Editing a minibinder against a Ruminococcus DUF3783 protein

The target was a DUF3783 domain-containing protein from Ruminococcus.

Target sequence: MKELAMFYNFSDERFRKAKFALMPLKIQVKKVEKEDFNQPIGFLAGIKGVEPAAEKFDGDGFDEEMIVMHNFTNKTIDSLIKALNKCGVGRVPLKAVITPTSKDWDSLTLIKALKADHEEMLKKLKMKS

Starting binder sequence: MEEEEETEEEREERERAYAVLARLILFIENEYSDEEYAVFKRLADLIESSGRPSKKIVREVFEFMMEKGASAESLEELLKELEEALQ

In silico complex, binder last:
């Protein structure tokens, strides 16, 4: 079972830098195209039992860079962050791991949930500082 | 050495606990300084190295952060407490 990182809306140059930086870590890399934004992310990641949607996505989508990680450990997440910094891609604010709940969401649902969760955590954690 | 067998429900629960920990790692990396990230990563490594992250431990970490904050000083305090508990 190998770690998989799915990349959204990266330019060809930035995607190539990331792909080469992650290769020594044995992290599989996949680019998700807009026509697949309506697919369950678990299907895109190859999770057994997650079925594809029949239709291709033809809406506006989203333009933000995002990385969705499958089968990552805490150590592998850190390795990805360090590799992206070293290769010059730098920080990518929208990163998520696939969970038993989110595996059935499409990417449009995921990015909305990710942004909402960030806002909630900001309120809960930074209000105490 | 063989691990004890896990039910599917127990596996999913552990995966959800890991997901919460991973979410906190990513949040701290985005919103806090490199110093705070480094301390939190050491904490996360300790939790993971203890076997498997549990829902209870991750919940206690989150509750500590909500009560005491996630400054480097606060996270170092939590790290020390966790290290002592694992002795």
């Amino acid at each position: 079972m190998k770690e998989l990182a799915m990349f959204y809306n990266f330019s060809d140059e930035r995607f190539r830098k990331a792909k080469f930086a992650l290769m020594p870590l044995k992290i599989q890399v996949k680019k998700v195209e807009k026509e697949d934004f309506n697919q369950p992310i678990g299907f895109l990641a190859g999770i057994k039992g997650v079925e594809p949607a029949a239709e291709k996505f033809d809406g506006d989508g989203f333009d933000e860079e995002m990385i969705v990680m499958h089968n990552f450990t805490n150590k592998t997440i850190d390795s990805l962050i360090k590799a992206l910094n070293k290769c010059g891609v730098g920080r990518v604010p929208l990163k998520a791991v696939i969970t038993p709940t989110s595996k059935d969401w499409d990417s449009l649902t995921l990015i909305k949930a990710l942004k909402a969760d960030h806002e909630e955590m900001l309120k809960k954690l930074k209000m105490k500082s | 050495m063989e691990e004890e067998e896990e039910t599917e429900e127990e596996r999913e629960e552990r995966e959800r606990a890991y997901a919460v920990l991973a979410r906190l790692i990513l949040f701290i990396e985005n919103e806090y300084s490199d110093e705070e990230y480094a301390v939190f990563k050491r904490l996360a490594d300790l939790i993971e190295s203890s076997g498997r992250p549990s829902k209870k431990i991750v919940r206690e970490v989150f509750e500590f952060m909500m009560e005491k904050g996630a400054s480097a000083e606060s996270l170092e305090e939590l790290l020390k407490e966790l290290e002592e508990a694992l002795q």

Every structure and every effect on binding described here was predicted by computation, not measured.

The first candidate carried the binder edits E15D/Y37F, and the modelled interface deteriorated. Phenylalanine still rested against target I81 but lacked the hydroxyl that had hydrogen-bonded to target D78, which formed a salt bridge with binder K41 instead. Binder D15 stayed against target P100, while binder R16 lost that contact. The missing hydrogen bond may have been the cost, though neither edit was tested alone.

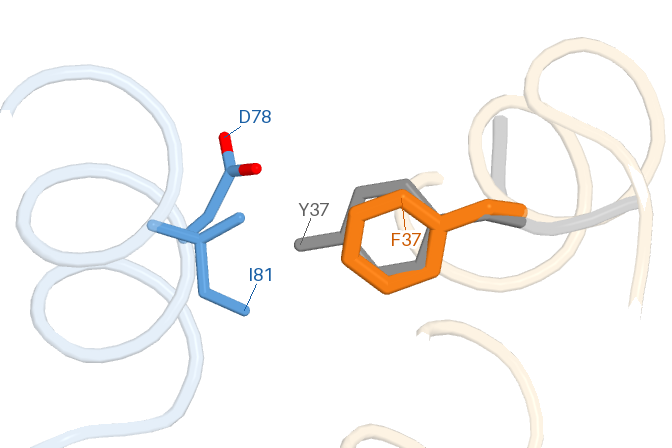
Y37F beside target D78 and I81, with the old side chain in gray, the new one in orange and target residues in blue. Each close-up shows one of several predicted models, with close polar atoms joined by dashes; a bond that most other predictions lack is treated as absent in the text.

With E29L alone, the modelled interface deteriorated sharply. In the binder's first helix, E29 had lain against target I81 and R91, with a backbone hydrogen bond to R91 and a salt bridge to target K95. The leucine version could not be placed reliably, suggesting that the starting design depended on that charge pair.

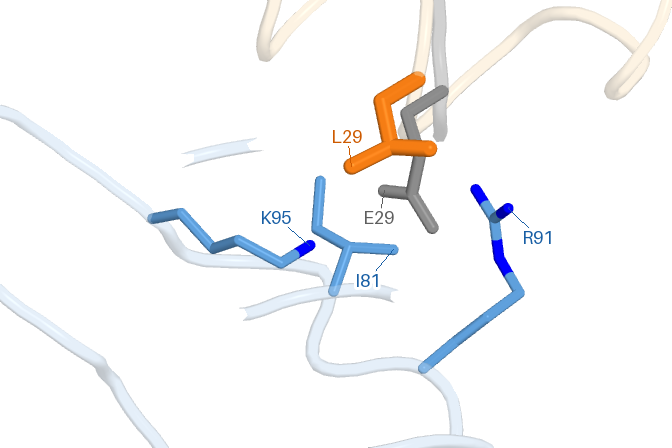
E29L with target I81, R91 and K95.

E29M/N30Y/A44L/D45R also made the modelled interface much worse, leaving no dependable binding pose. It removed the same charge and put a bulky ring where binder N30 had hydrogen-bonded to the backbone of target P93. Binder A44 and D45, in the second helix, had only grazed target N74, so the first two edits were the likelier causes.

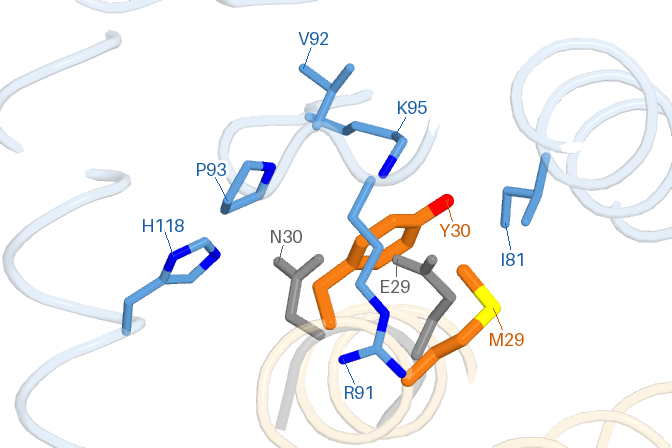
N30Y and E29M among target I81, R91, V92, P93, K95 and H118.

Next came E29P/G69I, and the modelled interface deteriorated severely. Binder G69, in a loop, had only brushed target K128. Proline at binder position 29 could not pair with target K95 and may have distorted the helix, although the complex was too uncertain to show this.

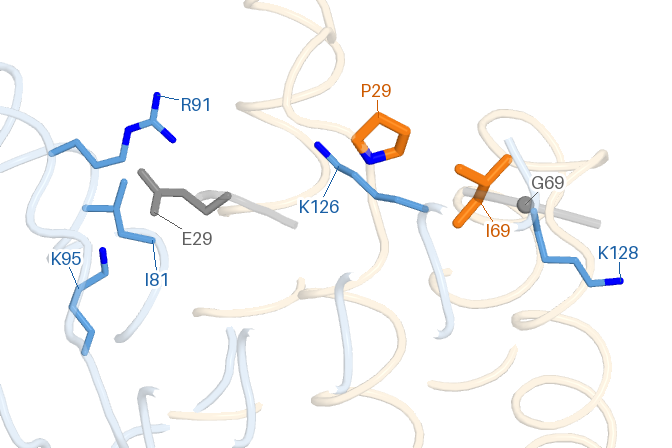
E29P and G69I laid onto the earlier design's pose, with target I81, R91, K95, K126 and K128.

M65L left the modelled interface essentially unchanged. Methionine in the binder's third helix had leaned on target L125, whereas the shorter leucine hardly reached it. Close packing there seemed to matter little, and the starting design remained the baseline.

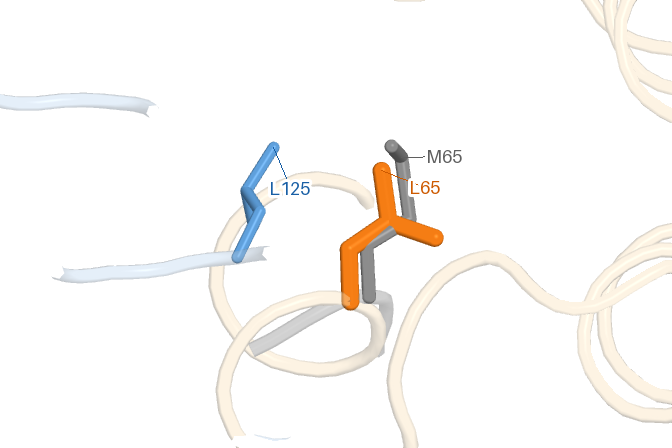
M65L next to target L125.

Under L24F/L26F/Y37V/A44G, the modelled interface deteriorated greatly. Binder L24 had touched target M121, binder L26 had nestled among target M69, I77 and K95, and binder Y37 had engaged target D78 and I81. No trustworthy pose emerged. The new rings may have crowded the first helix, or valine and glycine may have loosened the second, but the effects could not be separated.

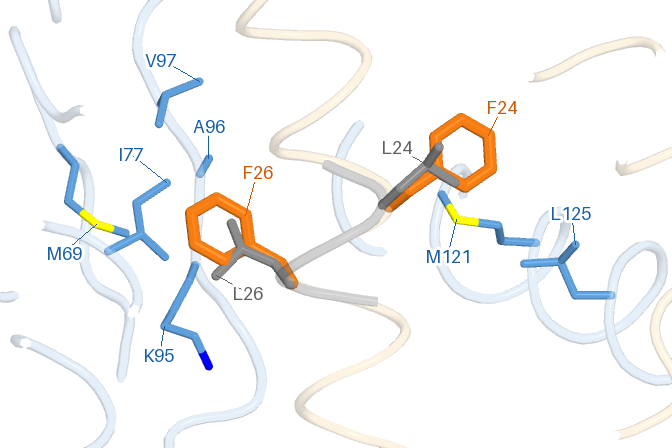
L26F and L24F with target M69, I77, K95, A96, V97, M121 and L125.

The single edit F27Y worsened the modelled interface. Binder F27 had sat against H118, M121, L122 and L125 on a target helix, and tyrosine kept only M121 and L125. Packing against target P100 and R91 was lost as well. The added hydroxyl probably fitted poorly in this largely nonpolar patch and shifted the binder's first helix.

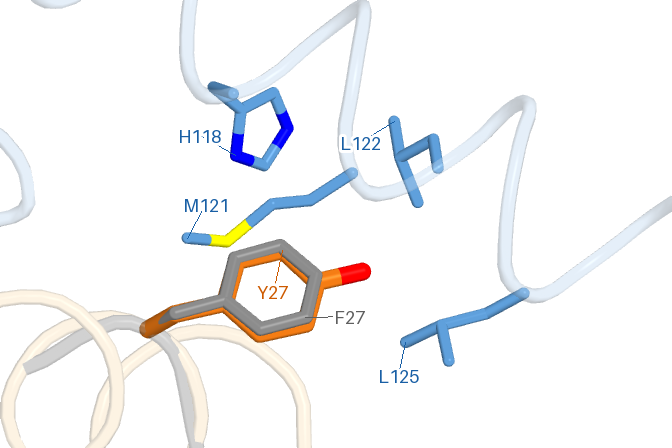
F27Y against target H118, M121, L122 and L125.

L26E/N30E/A44L/E67A brought a large deterioration in the modelled interface, and the binder's placement became uncertain. The edits put one negative charge where leucine had met target M69 and I77, and another beside target P93. Burying charge was a plausible cause, though not isolated. Binder A44 had scarcely met target N74, and binder E67 had made a backbone hydrogen bond to target K128.

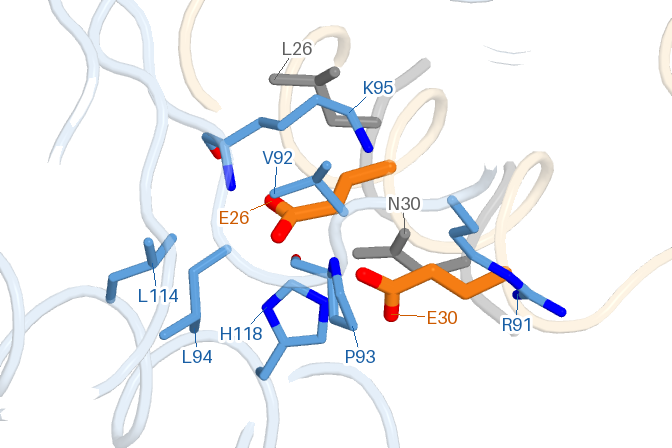
L26E and N30E laid onto the earlier design's pose, with target R91, V92, P93, L94, K95, L114 and H118.

With N30S, the modelled interface improved. Serine kept asparagine's packing against target P93 and the hydrogen bond to its backbone, but gave up the backbone bond to target R91. Binder L26 gained target A96, while binder E15 and R16 left target P100 and binder R23 left target M121. A smaller polar side chain may have let the helix settle more comfortably against this target loop. This candidate became the baseline.

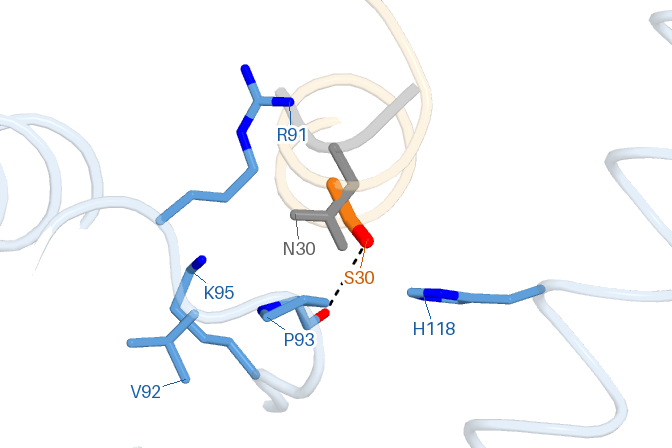
N30S with target R91, V92, P93, K95 and H118.

Adding R16E/A44R improved the modelled interface again. Alanine at binder position 44 had made no lasting contact, but arginine reached target N74 and formed a salt bridge with target D78. Binder position 16 had no steady partner before or after, so the bridge was the more visible explanation, without proof that it acted alone. The gain came despite binder D45 nearing the like charge of D78 and some lost packing at target T99, N74 and I77. Both edits were carried forward.

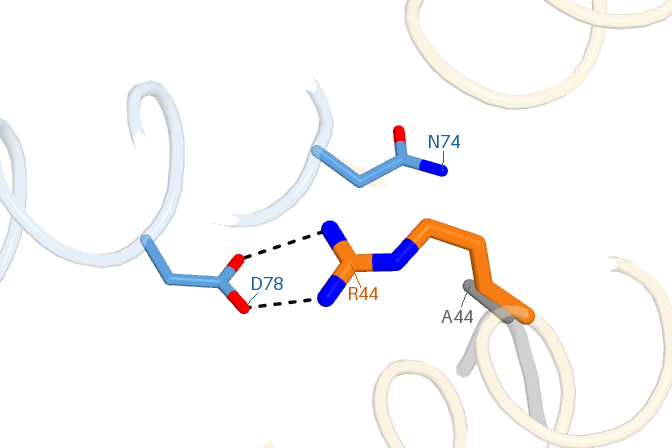
A44R beside target N74 and D78.

E29L was tried on this baseline, and the modelled interface deteriorated steeply. Binder E29 had still been touching target I81 and pairing with target K95. With leucine there was no reliable pose, which suggested that this design also needed the salt bridge.

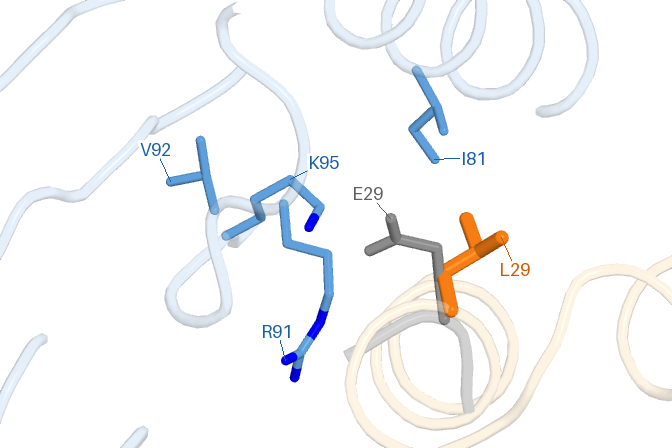
E29L with target I81, R91, V92 and K95.

The pair E29L/S30D likewise left the modelled interface far poorer, with no settled arrangement of the two chains. Besides removing the partner of target K95, it placed a charge where serine had bonded to the backbone of target P93. Since E29L alone was already so damaging, the effect of aspartate could not be judged.

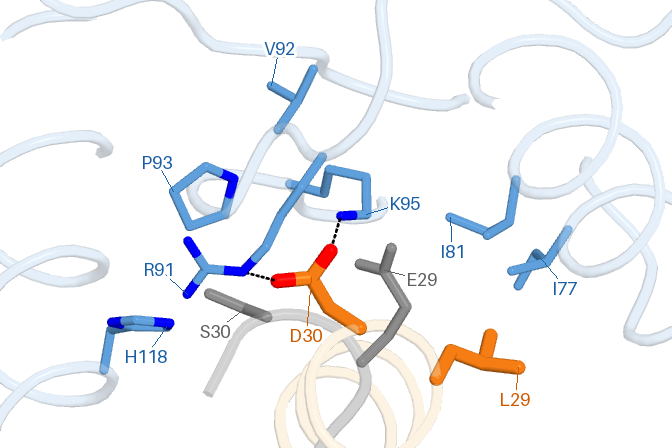
S30D and E29L among target I77, I81, R91, V92, P93, K95 and H118.

The next candidate, E12I/L26F/K55L/M66E, improved the modelled interface. Binder F26 kept leucine's contacts with target M69, K95 and A96 and added target I77 and I81, apparently filling this hydrophobic site more fully. Binder I12 and E15 came against target P100, and binder E16 hydrogen-bonded to target T99. In the binder's third helix, L55 had no steady partner, while E66 kept target K124 but not L125. Binder S30 lost its hydrogen bond to target P93, and binder Y32 its packing against target L125.

All four edits entered the baseline. The new nonpolar contacts plausibly helped, but L26F had also appeared in a much poorer combination and could not take the credit alone.

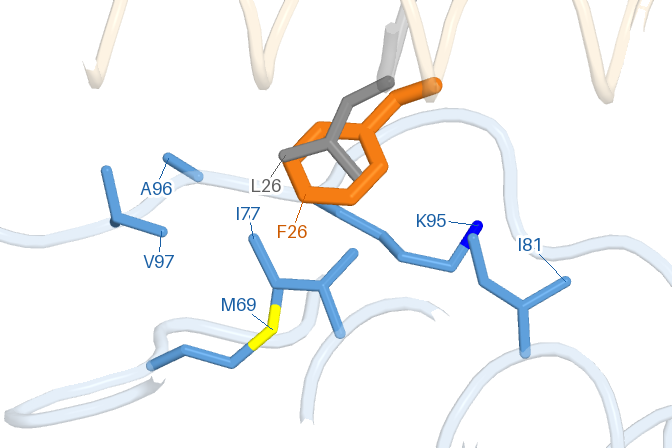
L26F surrounded by target M69, I77, I81, K95, A96 and V97.

L24M/P53V gave a further improvement in the modelled interface and became the baseline. Binder L24 had only skimmed target M121, and neither the methionine nor the loop valine held a steady target contact. Elsewhere, binder Y18 gained a hydrogen bond to the backbone of target N74, binder R23 met target L114, and binder E29 hydrogen-bonded to target N85. The edited residues' own contacts did not explain the gain, which may have been indirect.

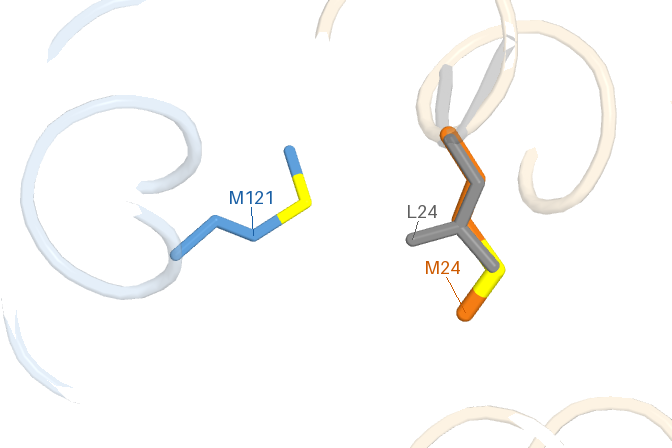
L24M near target M121.

With I25L/E29L, the modelled interface held about level, and the edits were not kept. Binder position 25 remained in faint contact around target I77. Binder E29 had by now been bonding to target R91 and N85 rather than K95, and leucine retained only the packing against target I81. Binder Y18 also lost its hydrogen bonds to the target backbone and its contact with target V97. The interface built up since the earlier E29L candidates may have relied less on the glutamate, although compensation by I25L was not excluded.

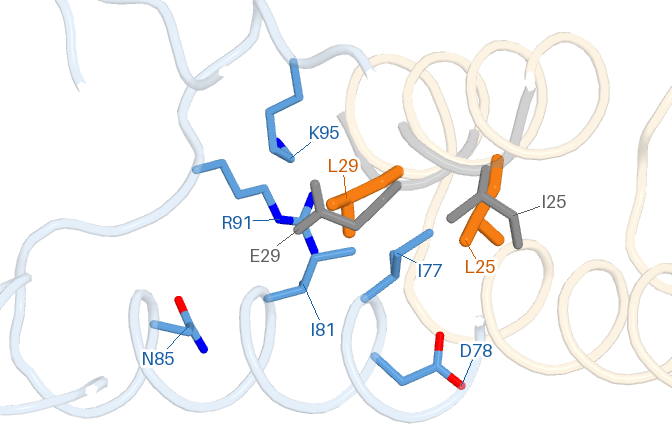
E29L and I25L with target I77, D78, I81, N85, R91 and K95.

A19G made no appreciable difference to the modelled interface. Alanine and glycine alike sat at the edge of contact with target V97 and T99, so the methyl group seemed to contribute little. Binder E16 shifted its packing from target T99 to P100 and T101, and binder E29 lost its bond to target N85. The baseline stood.

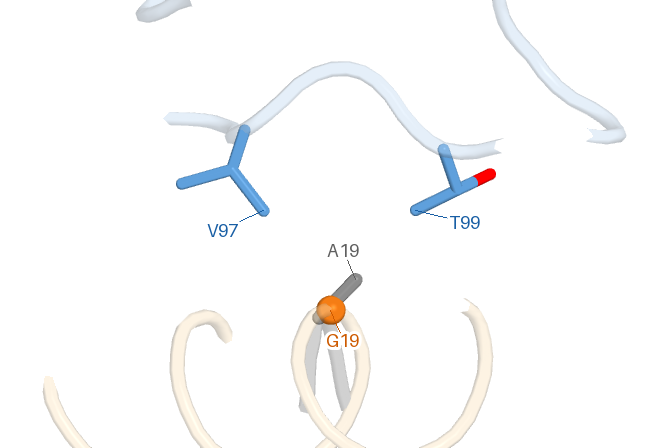
A19G near target V97 and T99.

After Y18M/E29D, the modelled interface was again much the same, and neither edit was adopted. Binder Y18 had hydrogen-bonded to the backbone of target F72 and N74 and rested on target V97, whereas methionine only brushed N74. Binder D29 kept the backbone bond to target R91, lost target I81 and N85, and moved its salt bridge to target K95. The retained charge may have helped, but the contacts did not explain why losing the tyrosine cost so little.

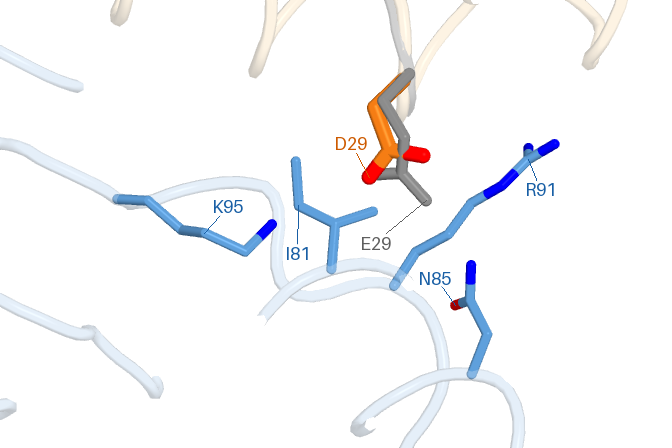
E29D with target I81, N85, R91 and K95.

The best design overall was the baseline reached with L24M/P53V, carrying E12I/R16E/L24M/L26F/N30S/A44R/P53V/K55L/M66E in all. Its modelled interface was greatly improved over the start and was predicted with confidence.

Final binder sequence: MEEEEETEEERIEREEAYAVLARMIFFIESEYSDEEYAVFKRLRDLIESSGRVSLKIVREVFEFMEEKGASAESLEELLKELEEALQ

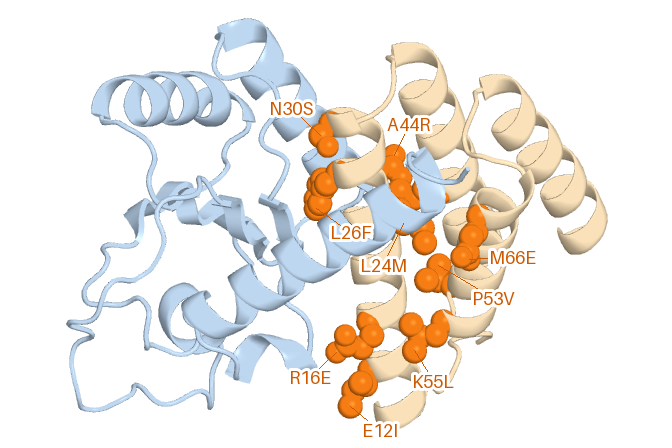
The whole final complex, with the target in pale blue, the binder in pale orange and side chains that differ from the start as orange spheres.

Against this target, the predictions favored a nonpolar core on the binder's first helix: a large hydrophobic residue at position 26 against target M69, I77, I81 and A96, and phenylalanine rather than tyrosine at 27 against target H118, M121, L122 and L125. Beside that core, they favored a small serine at binder position 30 against target P93, and an acid at binder position 29 near target K95 or R91. At the edges, the improved candidates carried binder R44 opposite target D78 and binder I12 on target P100, though each arrived with other edits. Binder positions 19 and 65 tolerated the modest changes tried.

The predictions argued against removing the acid at binder position 29, a loss tolerated only in a later design alongside I25L. Less certainly, because the edits came in groups, they also disfavored charge at binder position 26, proline at 29, and bulky or acidic side chains at 30.